Our target is a mannose-6-phosphate isomerase of the cupin superfamily, from Thiohalomonas denitrificans. The site we are looking at spans several strands and the loops around them, and our binder is a helical miniprotein of 77 residues.

Here is the target: MRTYTIMPENGFHVLGKSDRSEAATMVLEAGETTGGADNRHSGSDQWLYVLQGSGEATVGDASVGLTPGMLLLIEAGETHQVSASPDGPLQTLNFYAPPAY

And here is the starting design: QTSRERLERYMMRQMKKMGLRQFFRRNPRVARKLLQAFRNAGGDNDKFRKALKKLLEENPGSELFKRFVHKIMLYLQ

In silico complex, binder last:
Amino acid sequence: MRTYTIMPENGFHVLGKSDRSEAATMVLEAGETTGGADNRHSGSDQWLYVLQGSGEATVGDASVGLTPGMLLLIEAGETHQVSASPDGPLQTLNFYAPPAY
Amino acid sequence: QTSRERLERYMMRQMKKMGLRQFFRRNPRVARKLLQAFRNAGGDNDKFRKALKKLLEENPGSELFKRFVHKIMLYLQ
């Protein structure tokens, strides 16, 4: 059994993984955006849970506002981009199946 | 401009913003490993993510370098 205390820090931090799944935190500073709209994980689904803050996710051609408590599935191969609101940081907990990192 | 060119510009901008030039001058082996990982990935971001994770594990003693790698991994997310 392994346990992790979620201590979100700026940037992307892998918490741990098994052969089948991987957990990470991602914290964007206010107004920060992940890379280009062509970002993707070609072999892994990604579950993104919003811990705190607000922002926007674009997946393929669709967009959604992110708020605390939302759970978003980004399927393997889907392009995506995540942005934090200019008003504050966006903190997320992420799971990849299988591991992406 | 390509996805690889955008990533390279982002990394250069973060190096300047975070003051990493002196760190890489003092640690040229780390600089070479980073450049090699970037070149070897050849625009394959899945491959580069894994290489960055490995670099982070191999260089645990520098908080500035760790913060840099965590920002690049965020960009590649």

Keep in mind that every structure and binding effect I describe is a computational prediction, with nothing measured.

At the outset, the binder's helix 1 reaches target D38, and helix 4 meets target V14, R40 to S42, and Y101. Helix 5 runs past target F12, H13 and G35, and the binder's last residue, Q77, sits against target F12 and M26. Each mutant is built on the best design so far, which I'll call the working design.

## Mutant 1: Y75F

With Y75F, predicted binding is greatly reduced. Binder Y75 rests on target G35, and its backbone hydrogen-bonds to G35 and N39. Phenylalanine lacks only the hydroxyl, yet the mutant has no reliable pose. Those contacts don't explain so large a loss.

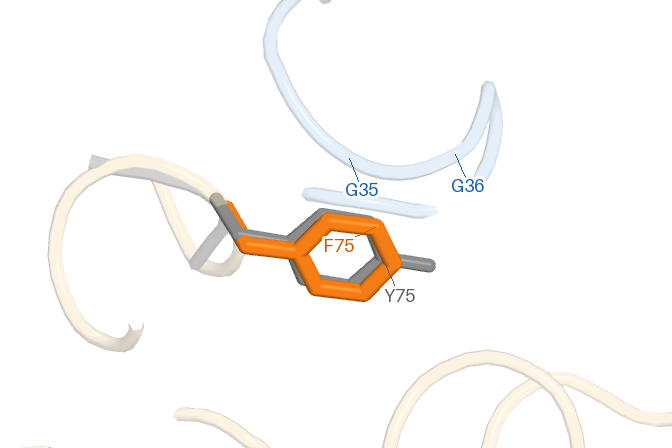
Y75F, with the old side chain in gray, the new one in orange, and target G35 and G36 in blue. Dashes in these pictures mark polar contacts in a single prediction; the text counts only contacts that most of the models share.

## Mutant 2: Y75K

Modeling suggests that with Y75K the binder loses much of its affinity. A flexible, charged chain replaces the ring on target G35, and again the binder can't be placed with confidence. Perhaps lysine covers that glycine poorly.

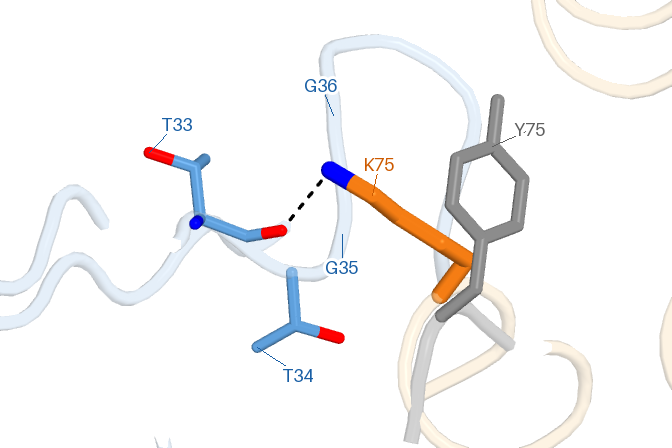
Y75K beside target T33 to G36.

## Mutant 3: S3A, R6F and K71Y

Combine S3A, R6F and K71Y, and we get a far weaker predicted binder, with no trustworthy pose. Binder S3 and R6 normally engage target D38, while binder K71 forms salt bridges with target E29 and E32. Losing partners for these acids is a plausible cause, though we can't single out one mutation.

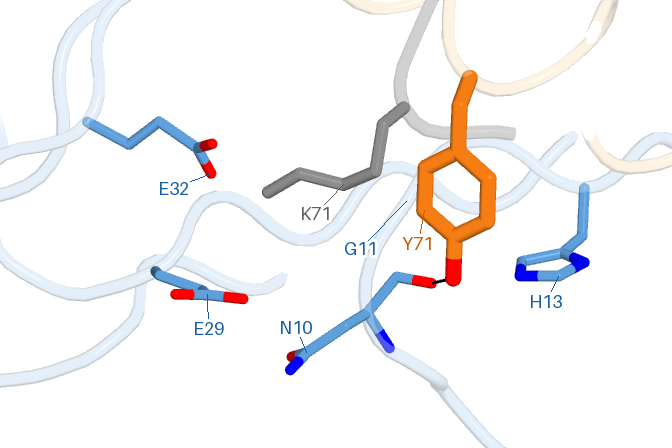
K71Y near target H13, E29 and E32.

## Mutant 4: H70F

The H70F mutant is expected to bind much less strongly. Besides pairing backbones with target F12, binder H70 makes further hydrogen bonds to that backbone and to target H13. Phenylalanine's larger, nonpolar ring cannot supply those, which may be why no convincing complex emerges.

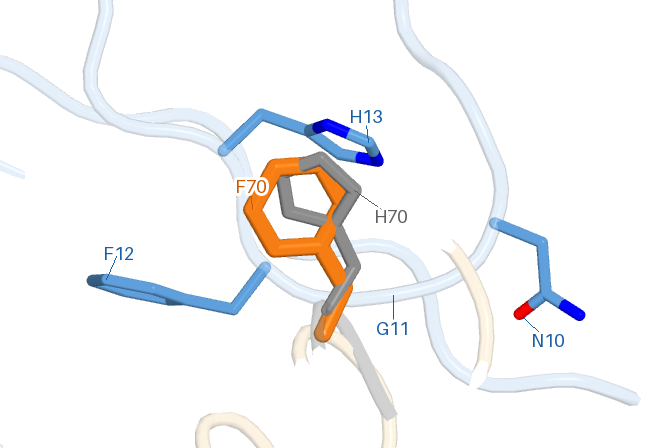
H70F alongside target N10 to H13.

## Mutant 5: L74A

In terms of predicted binding, L74A is an improvement. The leucine contacts target G11, M26, L28 and T34, whereas alanine contacts G11, F12 and M26. Target N39 trades its hydrogen bond to binder Y75 for bonds to binder R49 and Q77. A smaller side chain may let the helix settle more comfortably. We carry L74A forward.

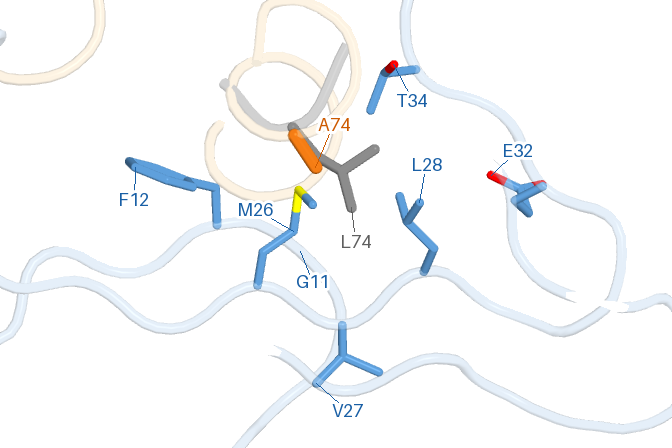
L74A among target G11, F12, M26, L28 and T34.

## Mutant 6: D46T

The D46T mutation hurts computed binding. Binder D46 hydrogen-bonds to both the side chain and the backbone of target S42, while threonine finds no lasting partner. Nearby, binder R49 lets go of target N39 and H41, so the carboxylate seems to help anchor this loop. We keep the aspartate.

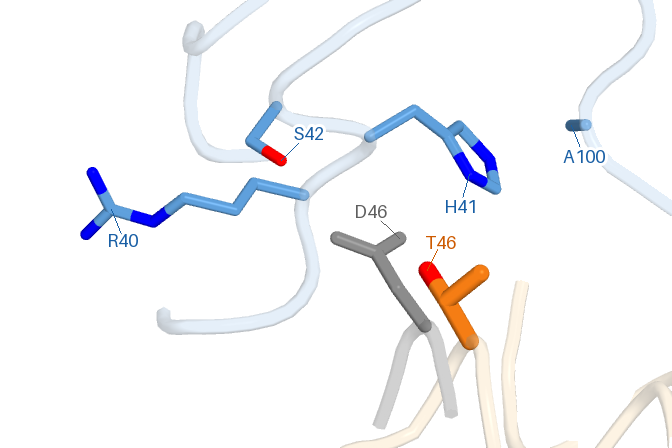
D46T facing target R40, H41 and S42.

## Mutant 7: Y75Q

With Y75Q, modeled binding falls far below that of the working design. The backbone bond to target G35 survives, but the packing there is gone, and binder R49 loses its hold on target N39 to H41. New contacts with target E29 and E32 apparently can't compensate.

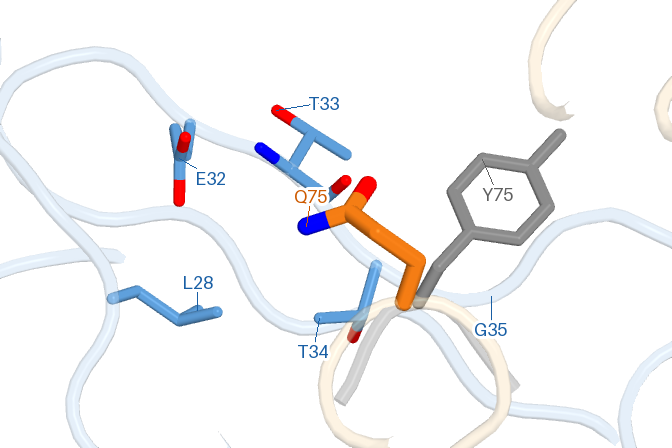
Y75Q near target L28 and E32 to G35.

## Mutant 8: Y75E

Modeling suggests that Y75E costs a great deal of affinity. Glutamate likewise keeps the backbone bond to target G35 without lying against it, and binder Q77 loses hydrogen bonds to target H41 and Y96. Tyrosine stays.

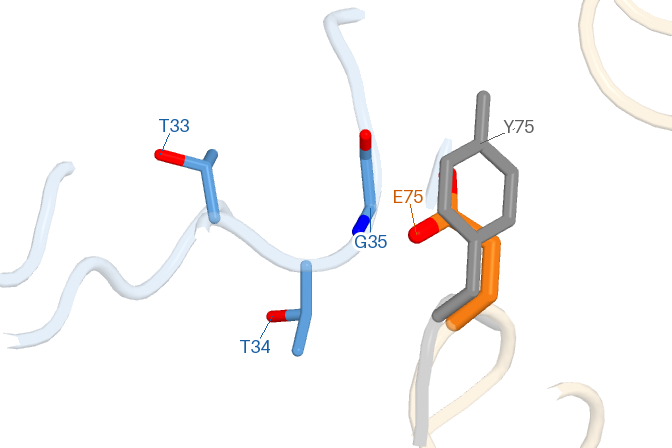
Y75E beside target T33, T34 and G35.

## Mutant 9: H70Y

Build H70Y into the working design, and the predicted binder is far weaker. Tyrosine lies against target G11, F12 and H13 and keeps the backbone pairing, but histidine's other hydrogen bonds disappear. As with phenylalanine, a larger ring seems a poor fit along this strand.

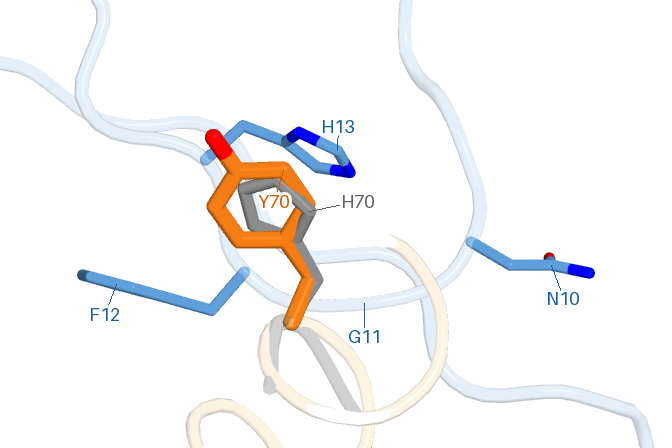
H70Y alongside target N10 to H13.

## Mutant 10: Q77N

For computed binding, Q77N is a step forward. Asparagine keeps glutamine's contacts, including hydrogen bonds to target H41 and Y96. It adds one to target Q46, and its backbone now also bonds to target H41 and Y101. Being one carbon shorter may let the amide and the chain's end fit this polar pocket together. Q77N joins the working design.

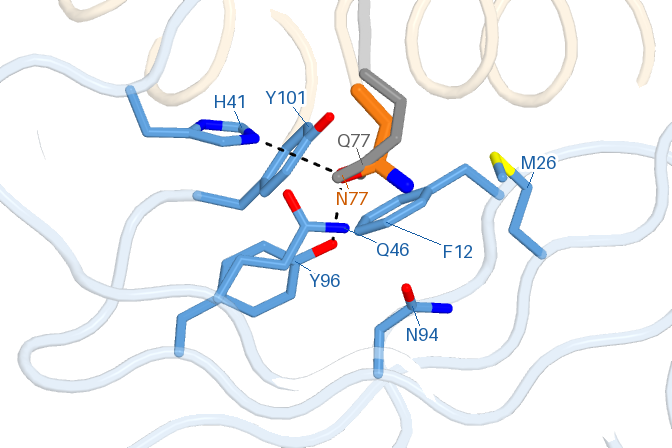
Q77N among target F12, M26, H41, Q46, Y96 and Y101.

## Mutant 11: S3V

The S3V mutation is roughly neutral for predicted binding. Serine by now only grazes target D38. Valine makes fuller contact, but a nonpolar group presumably gains little against an acid. We stay with serine.

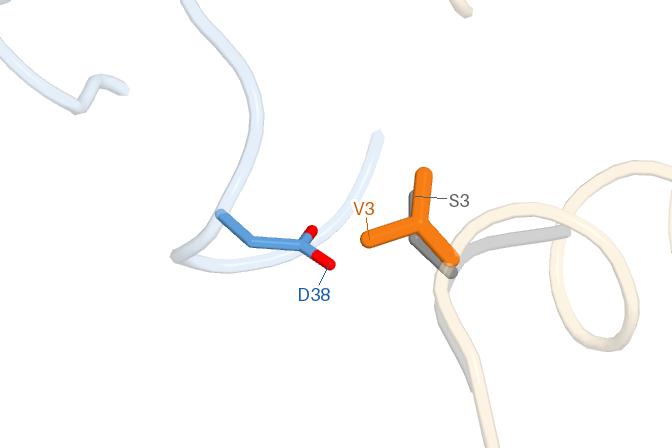
S3V next to target D38.

## Mutant 12: R49Y, K71A and L76V

Together, R49Y, K71A and L76V reduce predicted binding. Binder Y49 leans on target F12 and Y101 but lacks arginine's hydrogen bonds to N39 and R40. Binder A71 gives up the salt bridges to target E29 and E32, and position 76 remains marginal. Binder D46 also loses its bonds to target S42. The missing polar contacts probably matter, but we can't apportion the blame.

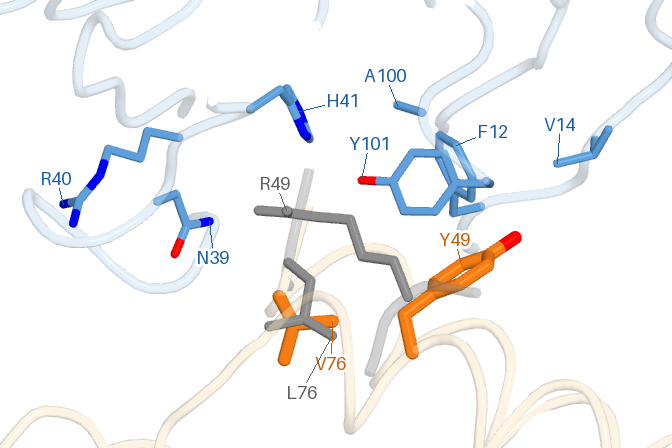
R49Y and L76V near target F12, N39, R40, H41 and Y101.

## Mutant 13: R49E, K53V and L76H

The mutant with R49E, K53V and L76H is expected to bind far less strongly, and it has no dependable pose. We reverse the charge facing target N39 and R40, shorten the side chain on target V14 and Y101, and alter a glancing contact at binder position 76. Glutamate can't donate arginine's hydrogen bonds, which makes it a suspect, but any of the three could contribute.

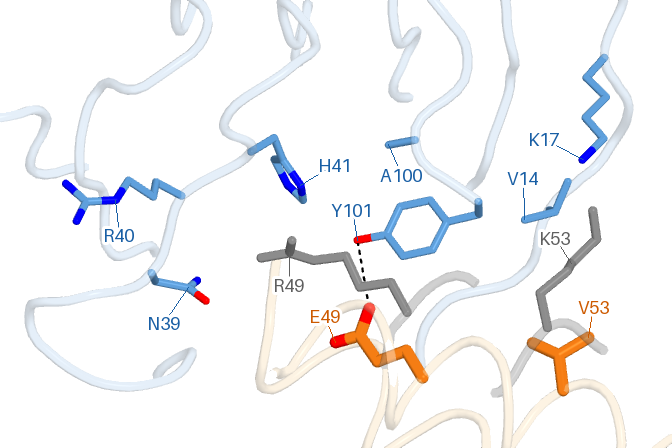
R49E and K53V near target V14, K17, N39, R40 and Y101.

## Mutant 14: K53Q

In terms of modeled binding, K53Q improves on the working design. Binder K53 rests on target V14 and Y101, but it also sits close to the positive charge of target K17. Glutamine preserves the packing and presumably relieves the repulsion. Binder K50 gains a hydrogen bond to the backbone of target P99, too. We adopt K53Q.

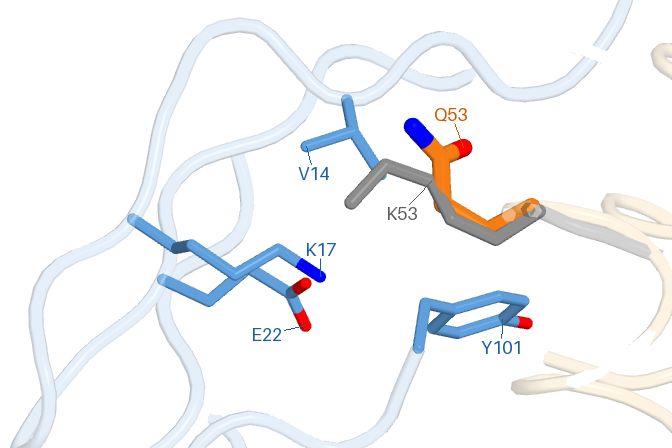
K53Q with target V14, K17, E22 and Y101.

## Mutant 15: R39K

The R39K mutation leaves predicted binding about the same. That makes sense, since neither side chain at this position on the binder's helix 3 stays in contact with the target. Arginine remains.

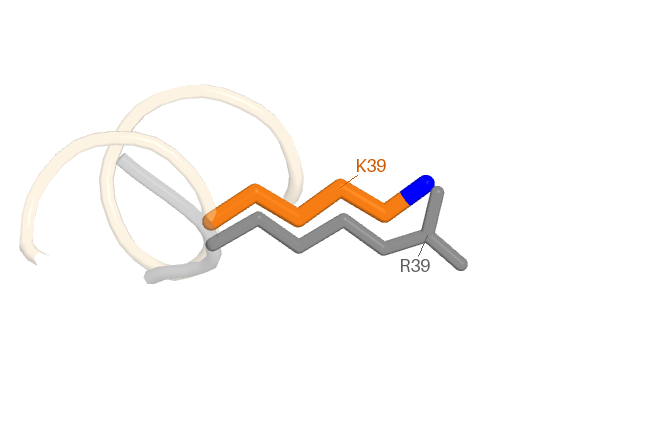
R39K, with no target residue close enough to draw.

## Mutant 16: L56Y, E63P and H70A

With L56Y, E63P and H70A, computed binding improves. Binder Y56 touches and hydrogen-bonds to target H13, where leucine made no lasting contact. Binder A70 loses histidine's extra hydrogen bonds, but it keeps the backbone pairing with target F12 and fits against G11 and H13. Binder position 63 has no steady partner before or after.

Tyrosine may be taking over histidine's job at target H13, while alanine avoids the bulk of the rings we saw earlier. None of the three is tested alone, and we carry them forward together.

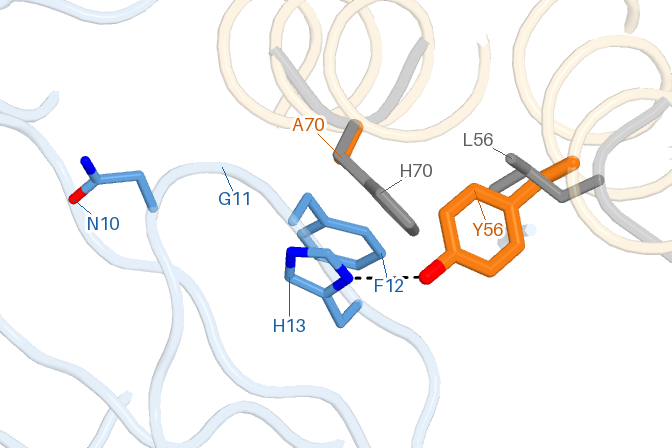
H70A and L56Y alongside target N10 to H13.

## Mutant 17: S3A

Modeling suggests that with S3A the binder retains about the same affinity. Serine and alanine both merely brush target D38, so little seems to depend on this hydroxyl here. The working design is unchanged.

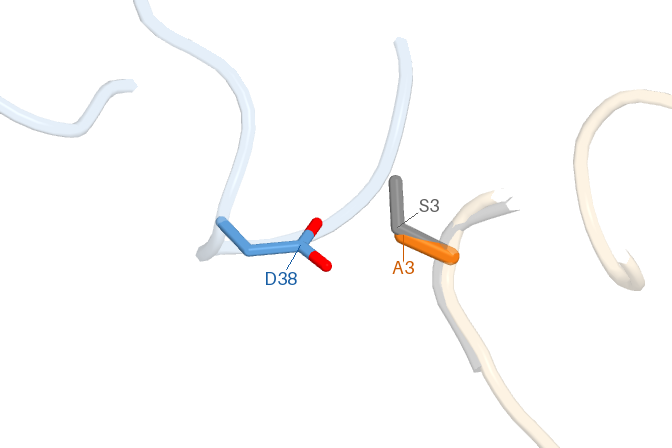
S3A next to target D38.

## Mutant 18: A51S

Build in A51S, and the predicted binder is neither clearly stronger nor weaker. This position is on the binder's helix 4, but neither residue holds a contact with the target. We keep alanine.

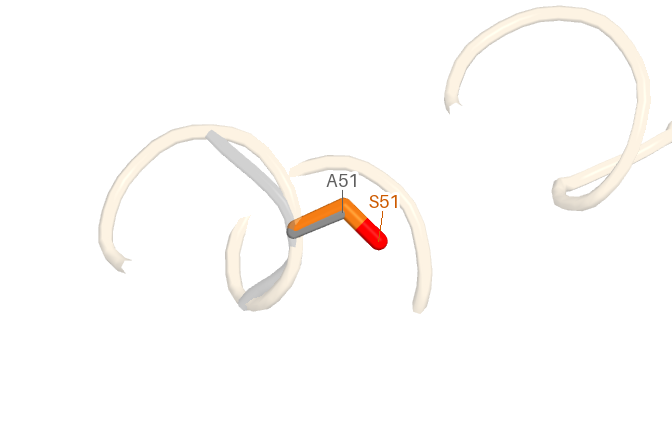
A51S, with no target residue near enough to show.

## What this target wants

Our best design carries K53Q, L56Y, E63P, H70A, L74A and Q77N. It is predicted to bind far better than the starting design, and its interface is modeled with confidence.

Here is its sequence: QTSRERLERYMMRQMKKMGLRQFFRRNPRVARKLLQAFRNAGGDNDKFRKALQKLYEENPGSPLFKRFVAKIMAYLN

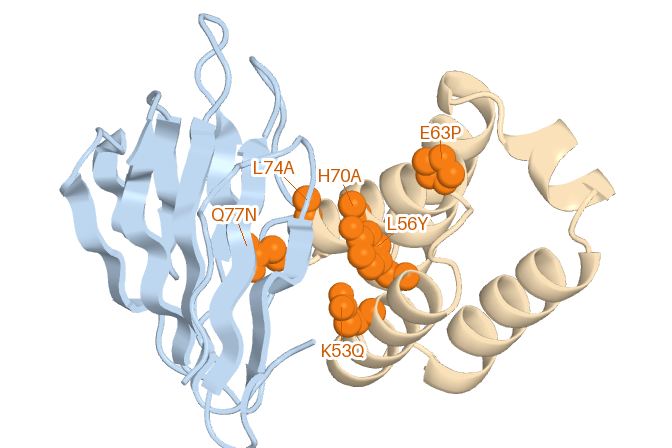
The whole final complex, with the target in pale blue, the binder in pale orange, and side chains that differ from the start as orange spheres.

So what do the predictions favor? Helices 4 and 5 and the binder's last residue carry most of the interface. Against target G11 to H13, the preference is for small side chains: alanine at binder position 74, and alanine at 70 when accompanied by P63 and by Y56, which bonds to target H13. Binder position 75 does best with tyrosine over target G35, and position 77 with a short amide reaching target H41, Q46 and Y96.

Around that core, the predictions favor matched polar partners: binder D46 for target S42, binder R49 for target N39 and R40, and a neutral binder Q53 near target K17. Binder R6 and K71 supply positive charges for target D38, E29 and E32, although the case for them, as for R49, rests on combined mutations.

Finally, the predictions argue against phenylalanine or tyrosine at binder position 70, threonine at 46, a positive charge beside target K17, and replacing binder Y75, even with something as close as phenylalanine.